A tryptophan, the only one in its chain, sits on a helix of the bacterial addiction module toxin RelE, beside a strand rich in isoleucine, valine and leucine. That helix and strand formed the site for a series of nanobody designs. All structures and outcomes here were computed rather than measured, with each change in binding reflecting how a structure prediction model scored that variant's interface.

The target sequence: MPLHIVRKLQAWIDDVEDVGLSEVRKIPGYHDEPLKGNRTGQRSIRLSKAYRAIYIIDQEGTIEIVKLLEISKHGY

The starting nanobody: EVQLLESGGGEVQPGGSLRLSCAASGFTFSIALMSWYRQAPGKQREWVSIIDMSGSALYAESVKGRFTISRDNAKNTLYLQMSSLRAEDTAVYYCARIVLNPSGGSGSLVGYWGQGTLVTVKP

Computed backbone of the complex, before any changes:
Amino acid sequence: MPLHIVRKLQAWIDDVEDVGLSEVRKIPGYHDEPLKGNRTGQRSIRLSKAYRAIYIIDQEGTIEIVKLLEISKHGY
Amino acid sequence: EVQLLESGGGEVQPGGSLRLSCAASGFTFSIALMSWYRQAPGKQREWVSIIDMSGSALYAESVKGRFTISRDNAKNTLYLQMSSLRAEDTAVYYCARIVLNPSGGSGSLVGYWGQGTLVTVKP
Repeated sequence: MPLHIVRKLQAWIDDVEDVGLSEVRKIPGYHDEPLKGNRTGQRSIRLSKAYRAIYIIDQEGTIEIVKLLEISKHGY
Repeated sequence: EVQLLESGGGEVQPGGSLRLSCAASGFTFSIALMSWYRQAPGKQREWVSIIDMSGSALYAESVKGRFTISRDNAKNTLYLQMSSLRAEDTAVYYCARIVLNPSGGSGSLVGYWGQGTLVTVKP
């Protein structure tokens, strides 16, 4: 992960702690959206042109970042 | 209670290898986003590598091709295999869990740190 992706993840965490997850979901730049075919409320946020992070909220309210996904894989 | 305990540090010659381990407890290790950071004398703590629940890993440019992060979910253990070590790799290496708690503080990316393990690459 390039350093800017780690910095973007830090910025998202800062925003969530400042204003809460529901307010952060309103920020268009993060592209916070449910995972396709989602059964458990997994959601993704955009970290860069190439990467998304997948997060869940457990029953204790802890936000776990569980996967980092590369999104620029076209079959060309 | 979350605990992270690093081990495996020591002195090594340039070009040598070391394997760092981090024993984890107090949380569901198998789904956690885990990372290694390091801090050299007189420098800021810097990110080294990160690994997600499925084993997908990313590396800082300075260690790419020389270091390999891995995890053993059955043993709740995170690893960093270091090869082709250089003097600039001398640092205290920290195991880190990336998580947000509802009671989180000032927005640190790293929710929990280990105490660190020293790696010294001799001239």

Residues are numbered sequentially along each chain, without an antibody numbering scheme. At the start, the binder's CDR1 and CDR2 loops lay along target residues Ile65 to Leu68, and its framework Trp47 rested near the target's amino terminus. CDR3 covered the helix around target Trp12 and Ile13, while binder Arg97 formed a salt bridge with target Glu64. Each design was made from the best one so far, the baseline, and compared with it.

L33V/G107R, in CDR1 and CDR3, weakened the modelled interaction. Binder Leu33 had rested against target Ile65 and Leu68, and the backbone of Gly107 had hydrogen-bonded to target Gln10 and Glu17. The variant could not be placed reliably on the target. Valine's shorter reach or arginine's bulk could have been responsible, and neither swap was kept.

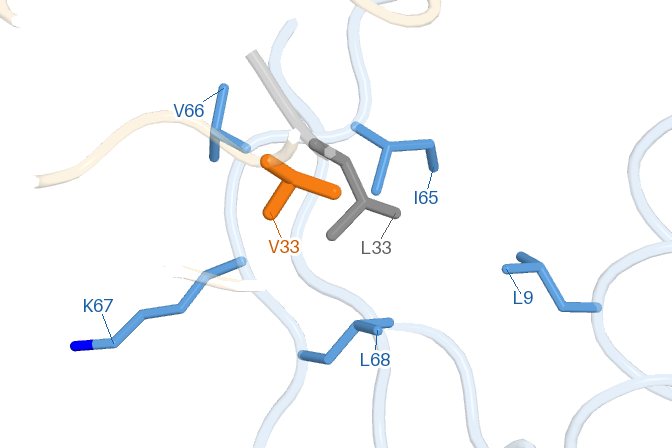
L33V beside target Ile65 and Leu68, with the old side chain in gray, the new one in orange and target residues in blue. Throughout, dashed lines are the polar contacts of just the one model drawn; the text goes by what most predictions agree on, which may be fewer bonds.

With I31V in CDR1, the nanobody was predicted to bind worse, so the start remained the baseline. Binder Ile31 had made a nonpolar contact with target Val66. Removing one carbon may have loosened that fit, though there was no trustworthy model of the new complex to check.

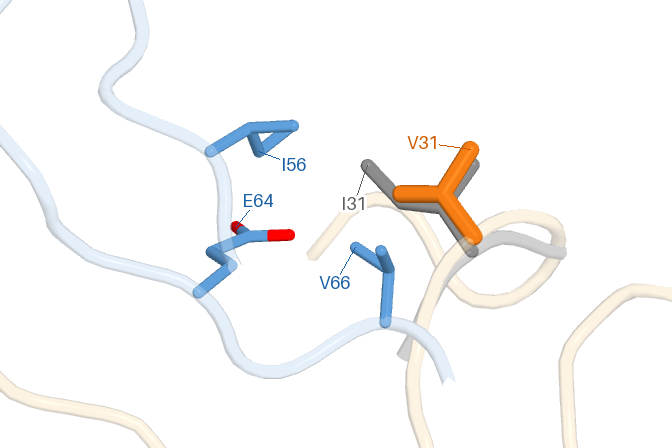
I31V with target Ile56, Glu64 and Val66.

L100V in CDR3 made the modelled interaction much stronger and became the baseline. Like the leucine, binder Val100 nestled among target Trp12, Ile13, Val16 and Ile63 and shared a backbone hydrogen bond with Ile63. The unchanged partners do not explain so large a gain. Valine is shorter and favors an extended backbone, so it may have fitted more easily where helix meets strand.

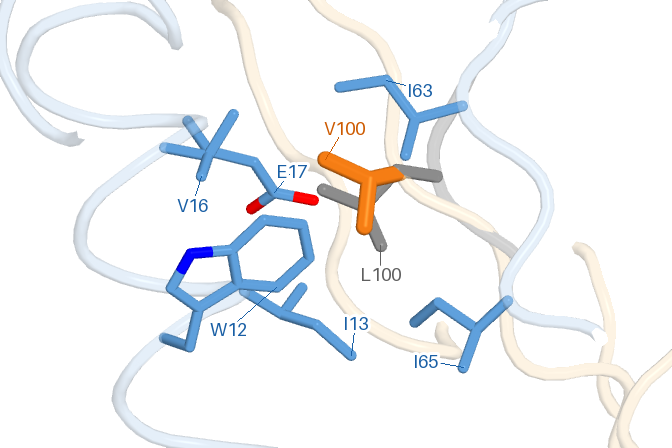
L100V among target Trp12, Ile13, Val16 and Ile63.

The CDR2 pair I50L/M53Y was inferior by the score and was dropped. Binder Leu50 still touched target Leu68. Tyr53 kept the methionine's backbone bond to target Val66 and its contact with Lys67, but no longer packed against Val66. Nearby, binder Ser54 gained a hydrogen bond to target Lys67, and target Leu68 traded binder Leu33 for Leu58. Disturbed packing along the strand, from either swap, is a plausible cause.

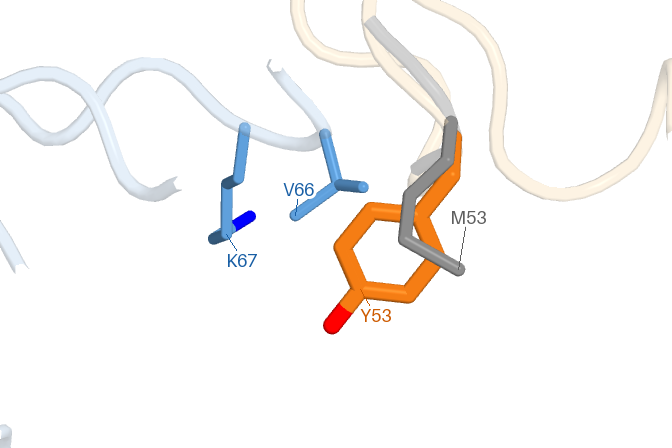
M53Y next to target Val66 and Lys67.

With L58F/G105D, the modelled interface improved, and both swaps were carried forward. In CDR2, Leu58 had touched target Pro2, Ile5 and Tyr51, whereas the phenylalanine reached Met1, Tyr51 and Leu68. Binder Trp47 moved from target Pro2 to Met1, which also gained a backbone bond with binder Tyr59. In CDR3, Gly105 had grazed target Glu17, and the aspartate found no lasting partner. A broad ring seems suited to that nonpolar patch, but this design could not apportion the credit.

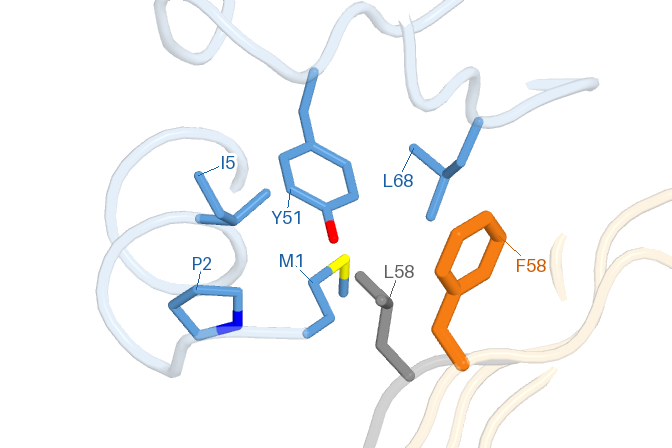
L58F with target Met1, Pro2, Ile5, Tyr51 and Leu68.

V100L, which put leucine back in CDR3, was predicted to bind far worse. The leucine kept all of the valine's partners, added target Ile65 and made a backbone bond to target Ile63 that this baseline lacked. Extra contacts evidently did not mean a better fit, perhaps because the longer side chain crowded the site. Valine stayed.

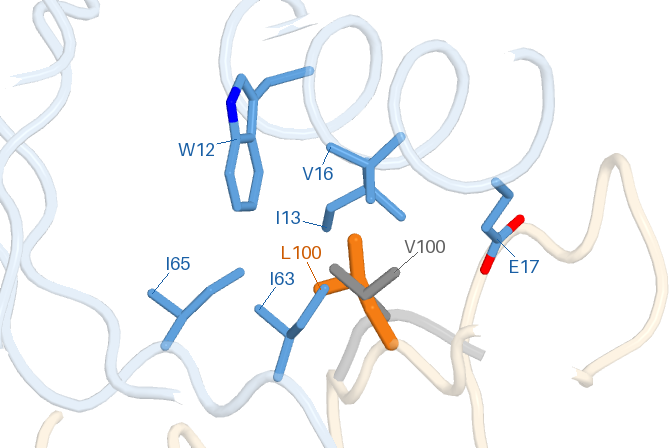
V100L among target Trp12, Ile13, Val16, Ile63 and Ile65.

I98L left the score about where it was and was not adopted. This CDR3 residue only brushed target Leu9, Ile13 and Ile65 as isoleucine, and leucine added a similarly faint touch on Gln10. With packing so loose, the position of the branch probably mattered little.

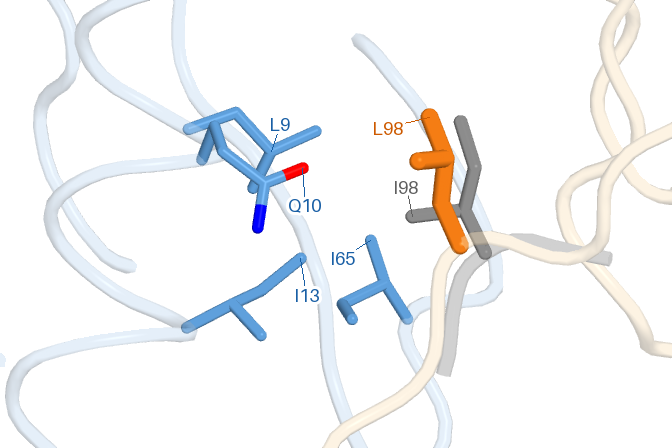
I98L near target Leu9, Gln10, Ile13 and Ile65.

After L33F in CDR1, the modelled interface deteriorated sharply. Binder Leu33 had lain against target Ile65 and Leu68, with a backbone hydrogen bond to Ile65. No dependable arrangement emerged for the phenylalanine variant, which suggests that the ring was too bulky for a position so close to the strand.

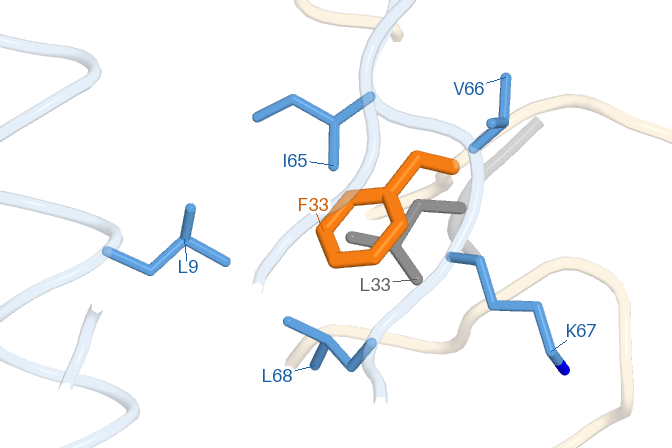
L33F beside target Leu9, Ile65 and Leu68.

V99E in CDR3 gave a weaker modelled interaction. The valine had skimmed target Ile13, Glu17 and the stretch from Thr62 to Glu64. Glutamate kept only the light helix contacts, and neighboring binder Val100 lost target Trp12. A negative charge near target Glu17 and Glu64 may have been repelled.

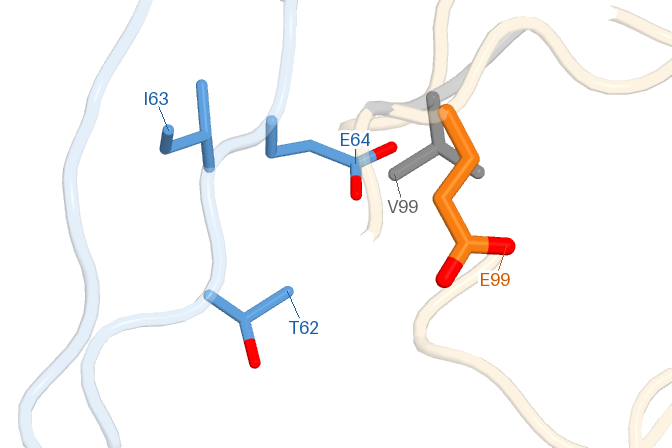
V99E alongside target Thr62, Ile63 and Glu64.

The CDR1 swap A32L was far inferior by the score. Alanine had scarcely reached target Glu64 and Ile65, while leucine pressed against Glu64. Binder Ile98, Val99 and Val100 also gained contacts with target Ile65, Glu64 and Glu17, respectively. Much of this new packing put nonpolar groups against acidic residues, possibly screening their charges from water without compensation.

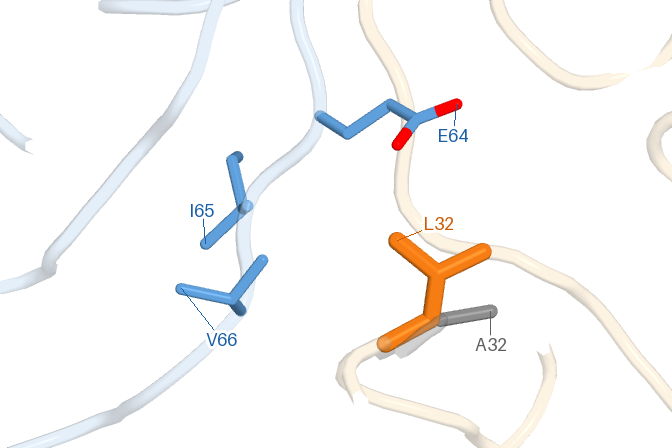
A32L with target Glu64, Ile65 and Val66.

M53S/V99A was predicted to bind about as well as the baseline, which stayed in place. In CDR2, serine gave up methionine's packing against target Val66 and Lys67, but kept the backbone bond and added a side-chain hydrogen bond to the Val66 backbone. In CDR3, Ala99 remained peripheral, lightly touching target Ile13, Glu17 and Ile65. The new polar contact may have offset the lost packing, although the swaps could also have masked each other.

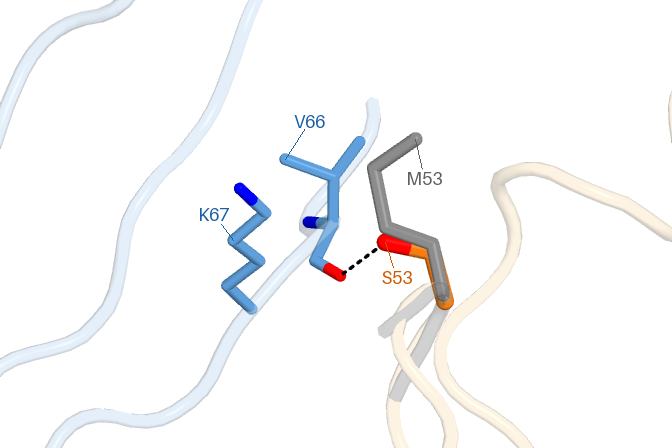
M53S next to target Val66 and Lys67.

Combining F58D/V100L made the modelled interaction much weaker. Binder Phe58 had covered target Met1, Tyr51 and Leu68, and Val100 had occupied the patch beside target Trp12; the variant yielded no reliable complex. Leucine at 100 had already been costly alone, so any further penalty for putting aspartate on a nonpolar surface remained a chemical expectation.

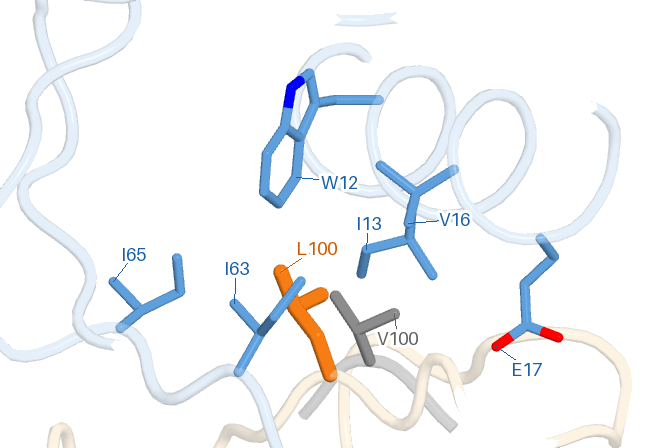
V100L, from F58D/V100L, with target Trp12, Ile13, Val16 and Ile63.

For L33I/F58Y, in CDR1 and CDR2, predicted binding was far worse. Binder Ile33 retained the backbone bond to target Ile65 and the packing against Ile65 and Leu68. Tyr58 kept the phenylalanine's partners and added a hydrogen bond to the backbone of target Leu68. These contacts neither account for the loss nor show which swap caused it.

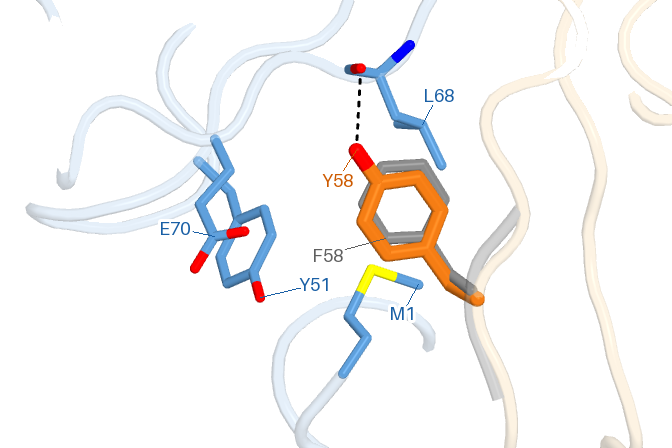
F58Y among target Met1, Tyr51, Leu68 and Glu70.

N101I in CDR3 made no real difference to the score and was left behind. The asparagine's backbone had hydrogen-bonded to target Glu17, whereas isoleucine had no persistent contact. Binder Val100 lost target Trp12 but gained a backbone bond with Ile63, and binder Pro102 met target Gly61. The loop seems to have traded helix contacts for strand-side ones about evenly.

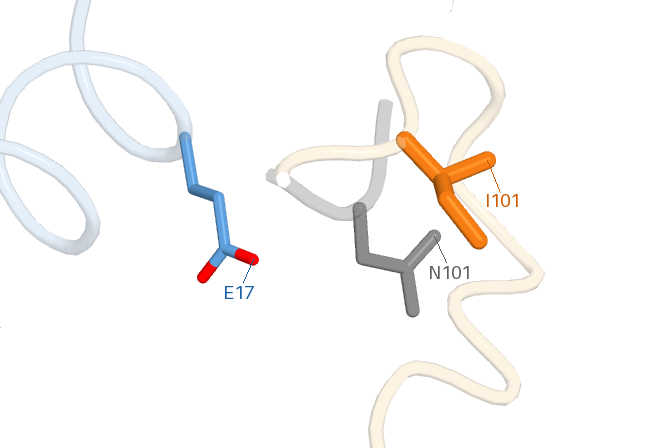
N101I near target Glu17.

L109G in CDR3 was superior by the score and became the new baseline. Leucine had leaned on target Leu9 and Gln10. Glycine gave up that packing and formed a backbone hydrogen bond to target Asp14, while the binder's framework Tyr37 gained one to target Gln10. Removing the side chain probably let these polar groups approach the helix.

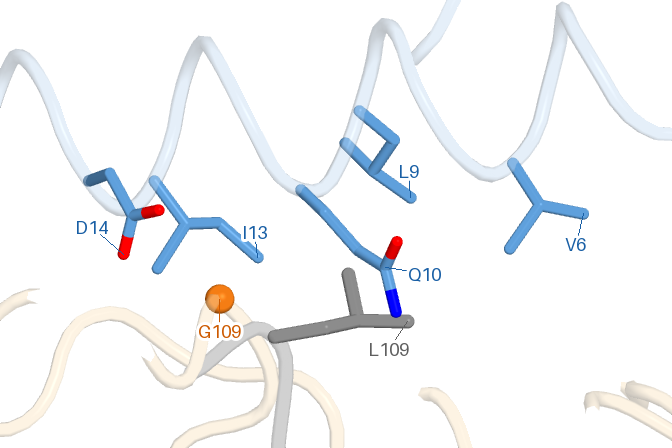
L109G along target Val6, Leu9, Gln10, Ile13 and Asp14.

When D105G restored glycine in CDR3, the modelled interface deteriorated greatly. The aspartate had held no steady contact, yet the glycine made backbone bonds with target Glu17 and Asp18, while binder Pro102 reached target Leu21 and binder Val99 met target Thr62. Meanwhile, the binder lost the bonds from Leu33 to target Ile65 and from Tyr37 to target Gln10, along with Trp47's contact with target Leu3. Asp105, which was retained, may act indirectly by keeping the loop away from the acidic end of the helix.

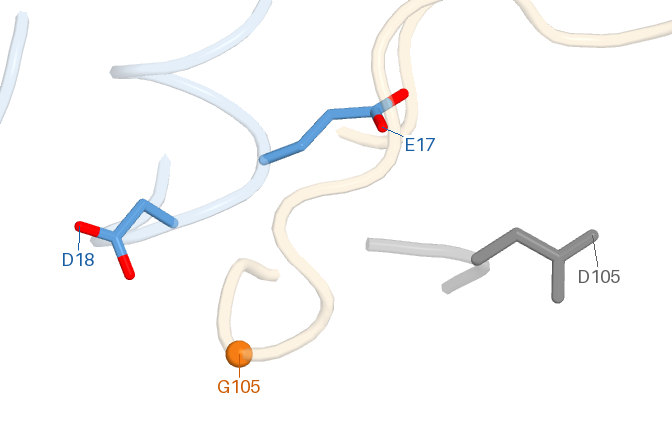
D105G near target Glu17 and Asp18, with the old binder laid onto the new pose.

I50H in CDR2 was predicted to bind much worse. Histidine touched target Leu68 as isoleucine had, but the hydrogen bonds from binder Tyr37 and Gly109 to target Gln10 and Asp14 disappeared. A flat, polar ring may have matched the leucine poorly enough to unsettle other parts of the interface.

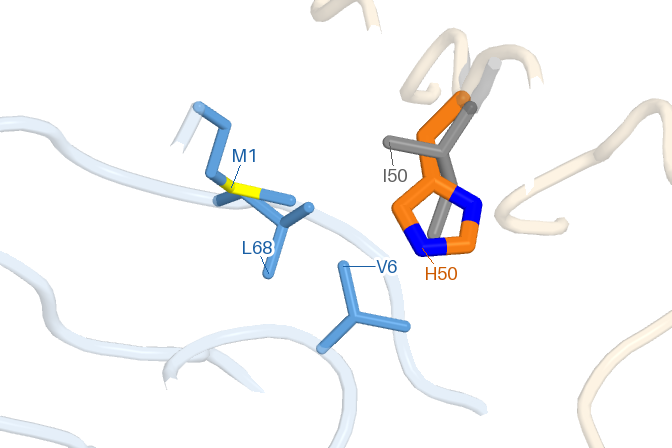
I50H with target Met1, Val6 and Leu68.

With V100N in CDR3, the modelled interaction got weaker. Where valine had fitted against target Trp12, Ile13, Val16 and Ile63, asparagine only grazed Ile13, Val16, Glu17 and Ile63. Binder Leu33 also lost its backbone bond with target Ile65. The polar amide was presumably a poor partner for this greasy patch.

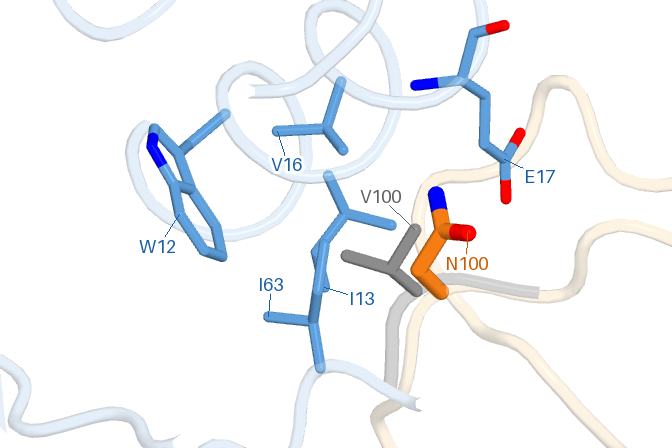
V100N among target Trp12, Ile13, Val16, Glu17 and Ile63.

D52I in CDR2 scored far below the baseline. Aspartate had lain against target Lys67 and hydrogen-bonded to the Leu68 backbone; isoleucine contacted Ile65 and Lys67, and the nanobody shifted. Binder Leu33, Met53 and Ser54 now made backbone bonds to target Glu64, Ile65 and Val66, respectively. Leu33 lost its former bond and its contact with target Leu68, and binder Tyr37 let go of target Gln10. The aspartate probably helped hold the binder in register along the strand.

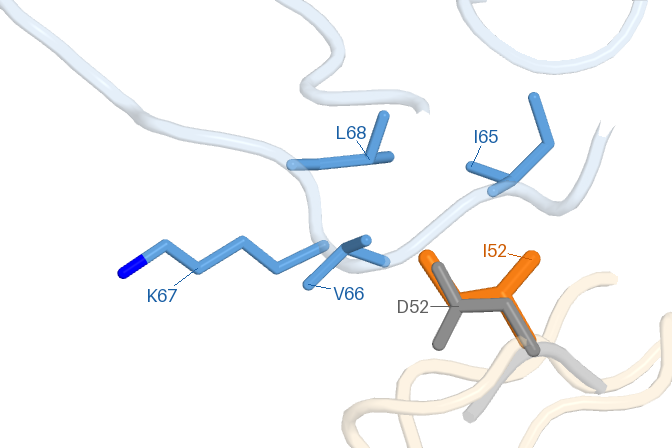
D52I beside target Ile65 to Leu68, with the old binder laid onto the new pose.

The best design overall carried L58F/L100V/G105D/L109G. It had a confidently modelled interface and was predicted to bind far better than the start.

Its sequence: EVQLLESGGGEVQPGGSLRLSCAASGFTFSIALMSWYRQAPGKQREWVSIIDMSGSAFYAESVKGRFTISRDNAKNTLYLQMSSLRAEDTAVYYCARIVVNPSGDSGSGVGYWGQGTLVTVKP

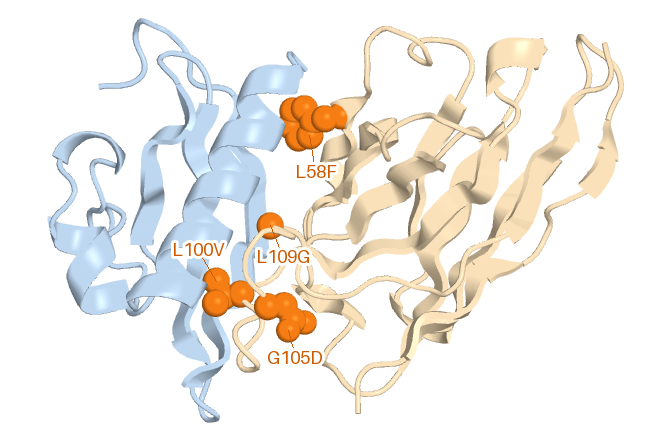
The whole final complex, with the target in pale blue, the binder in pale orange and side chains that differ from the start as orange spheres.

The predictions favor a binder that pairs its backbone with the target strand, through Leu33 to target Ile65 and Met53 to target Val66, and surrounds those bonds with closely fitted nonpolar side chains. On the binder, that means Ile31, a small Ala32, Leu33 and Ile50, with Asp52 bonding to the backbone of target Leu68 and Arg97 pairing with target Glu64. Phenylalanine at 58 appears to suit target Met1, Tyr51 and Leu68, although it was never tested alone. In CDR3, they favor a compact valine at 100 beside target Trp12, glycine at 109 against the helix, and aspartate at 105 despite its lack of a steady partner.

They disfavor added bulk at binder positions 32 and 33, leucine or asparagine at 100, histidine at 50, glutamate at 99 and a nonpolar replacement for Asp52. Positions 98 and 101 tolerated the swaps tried. Several designs gained contacts and still scored far worse, so the modelled preference seems to be for side chains that fit without displacing the backbone pairing.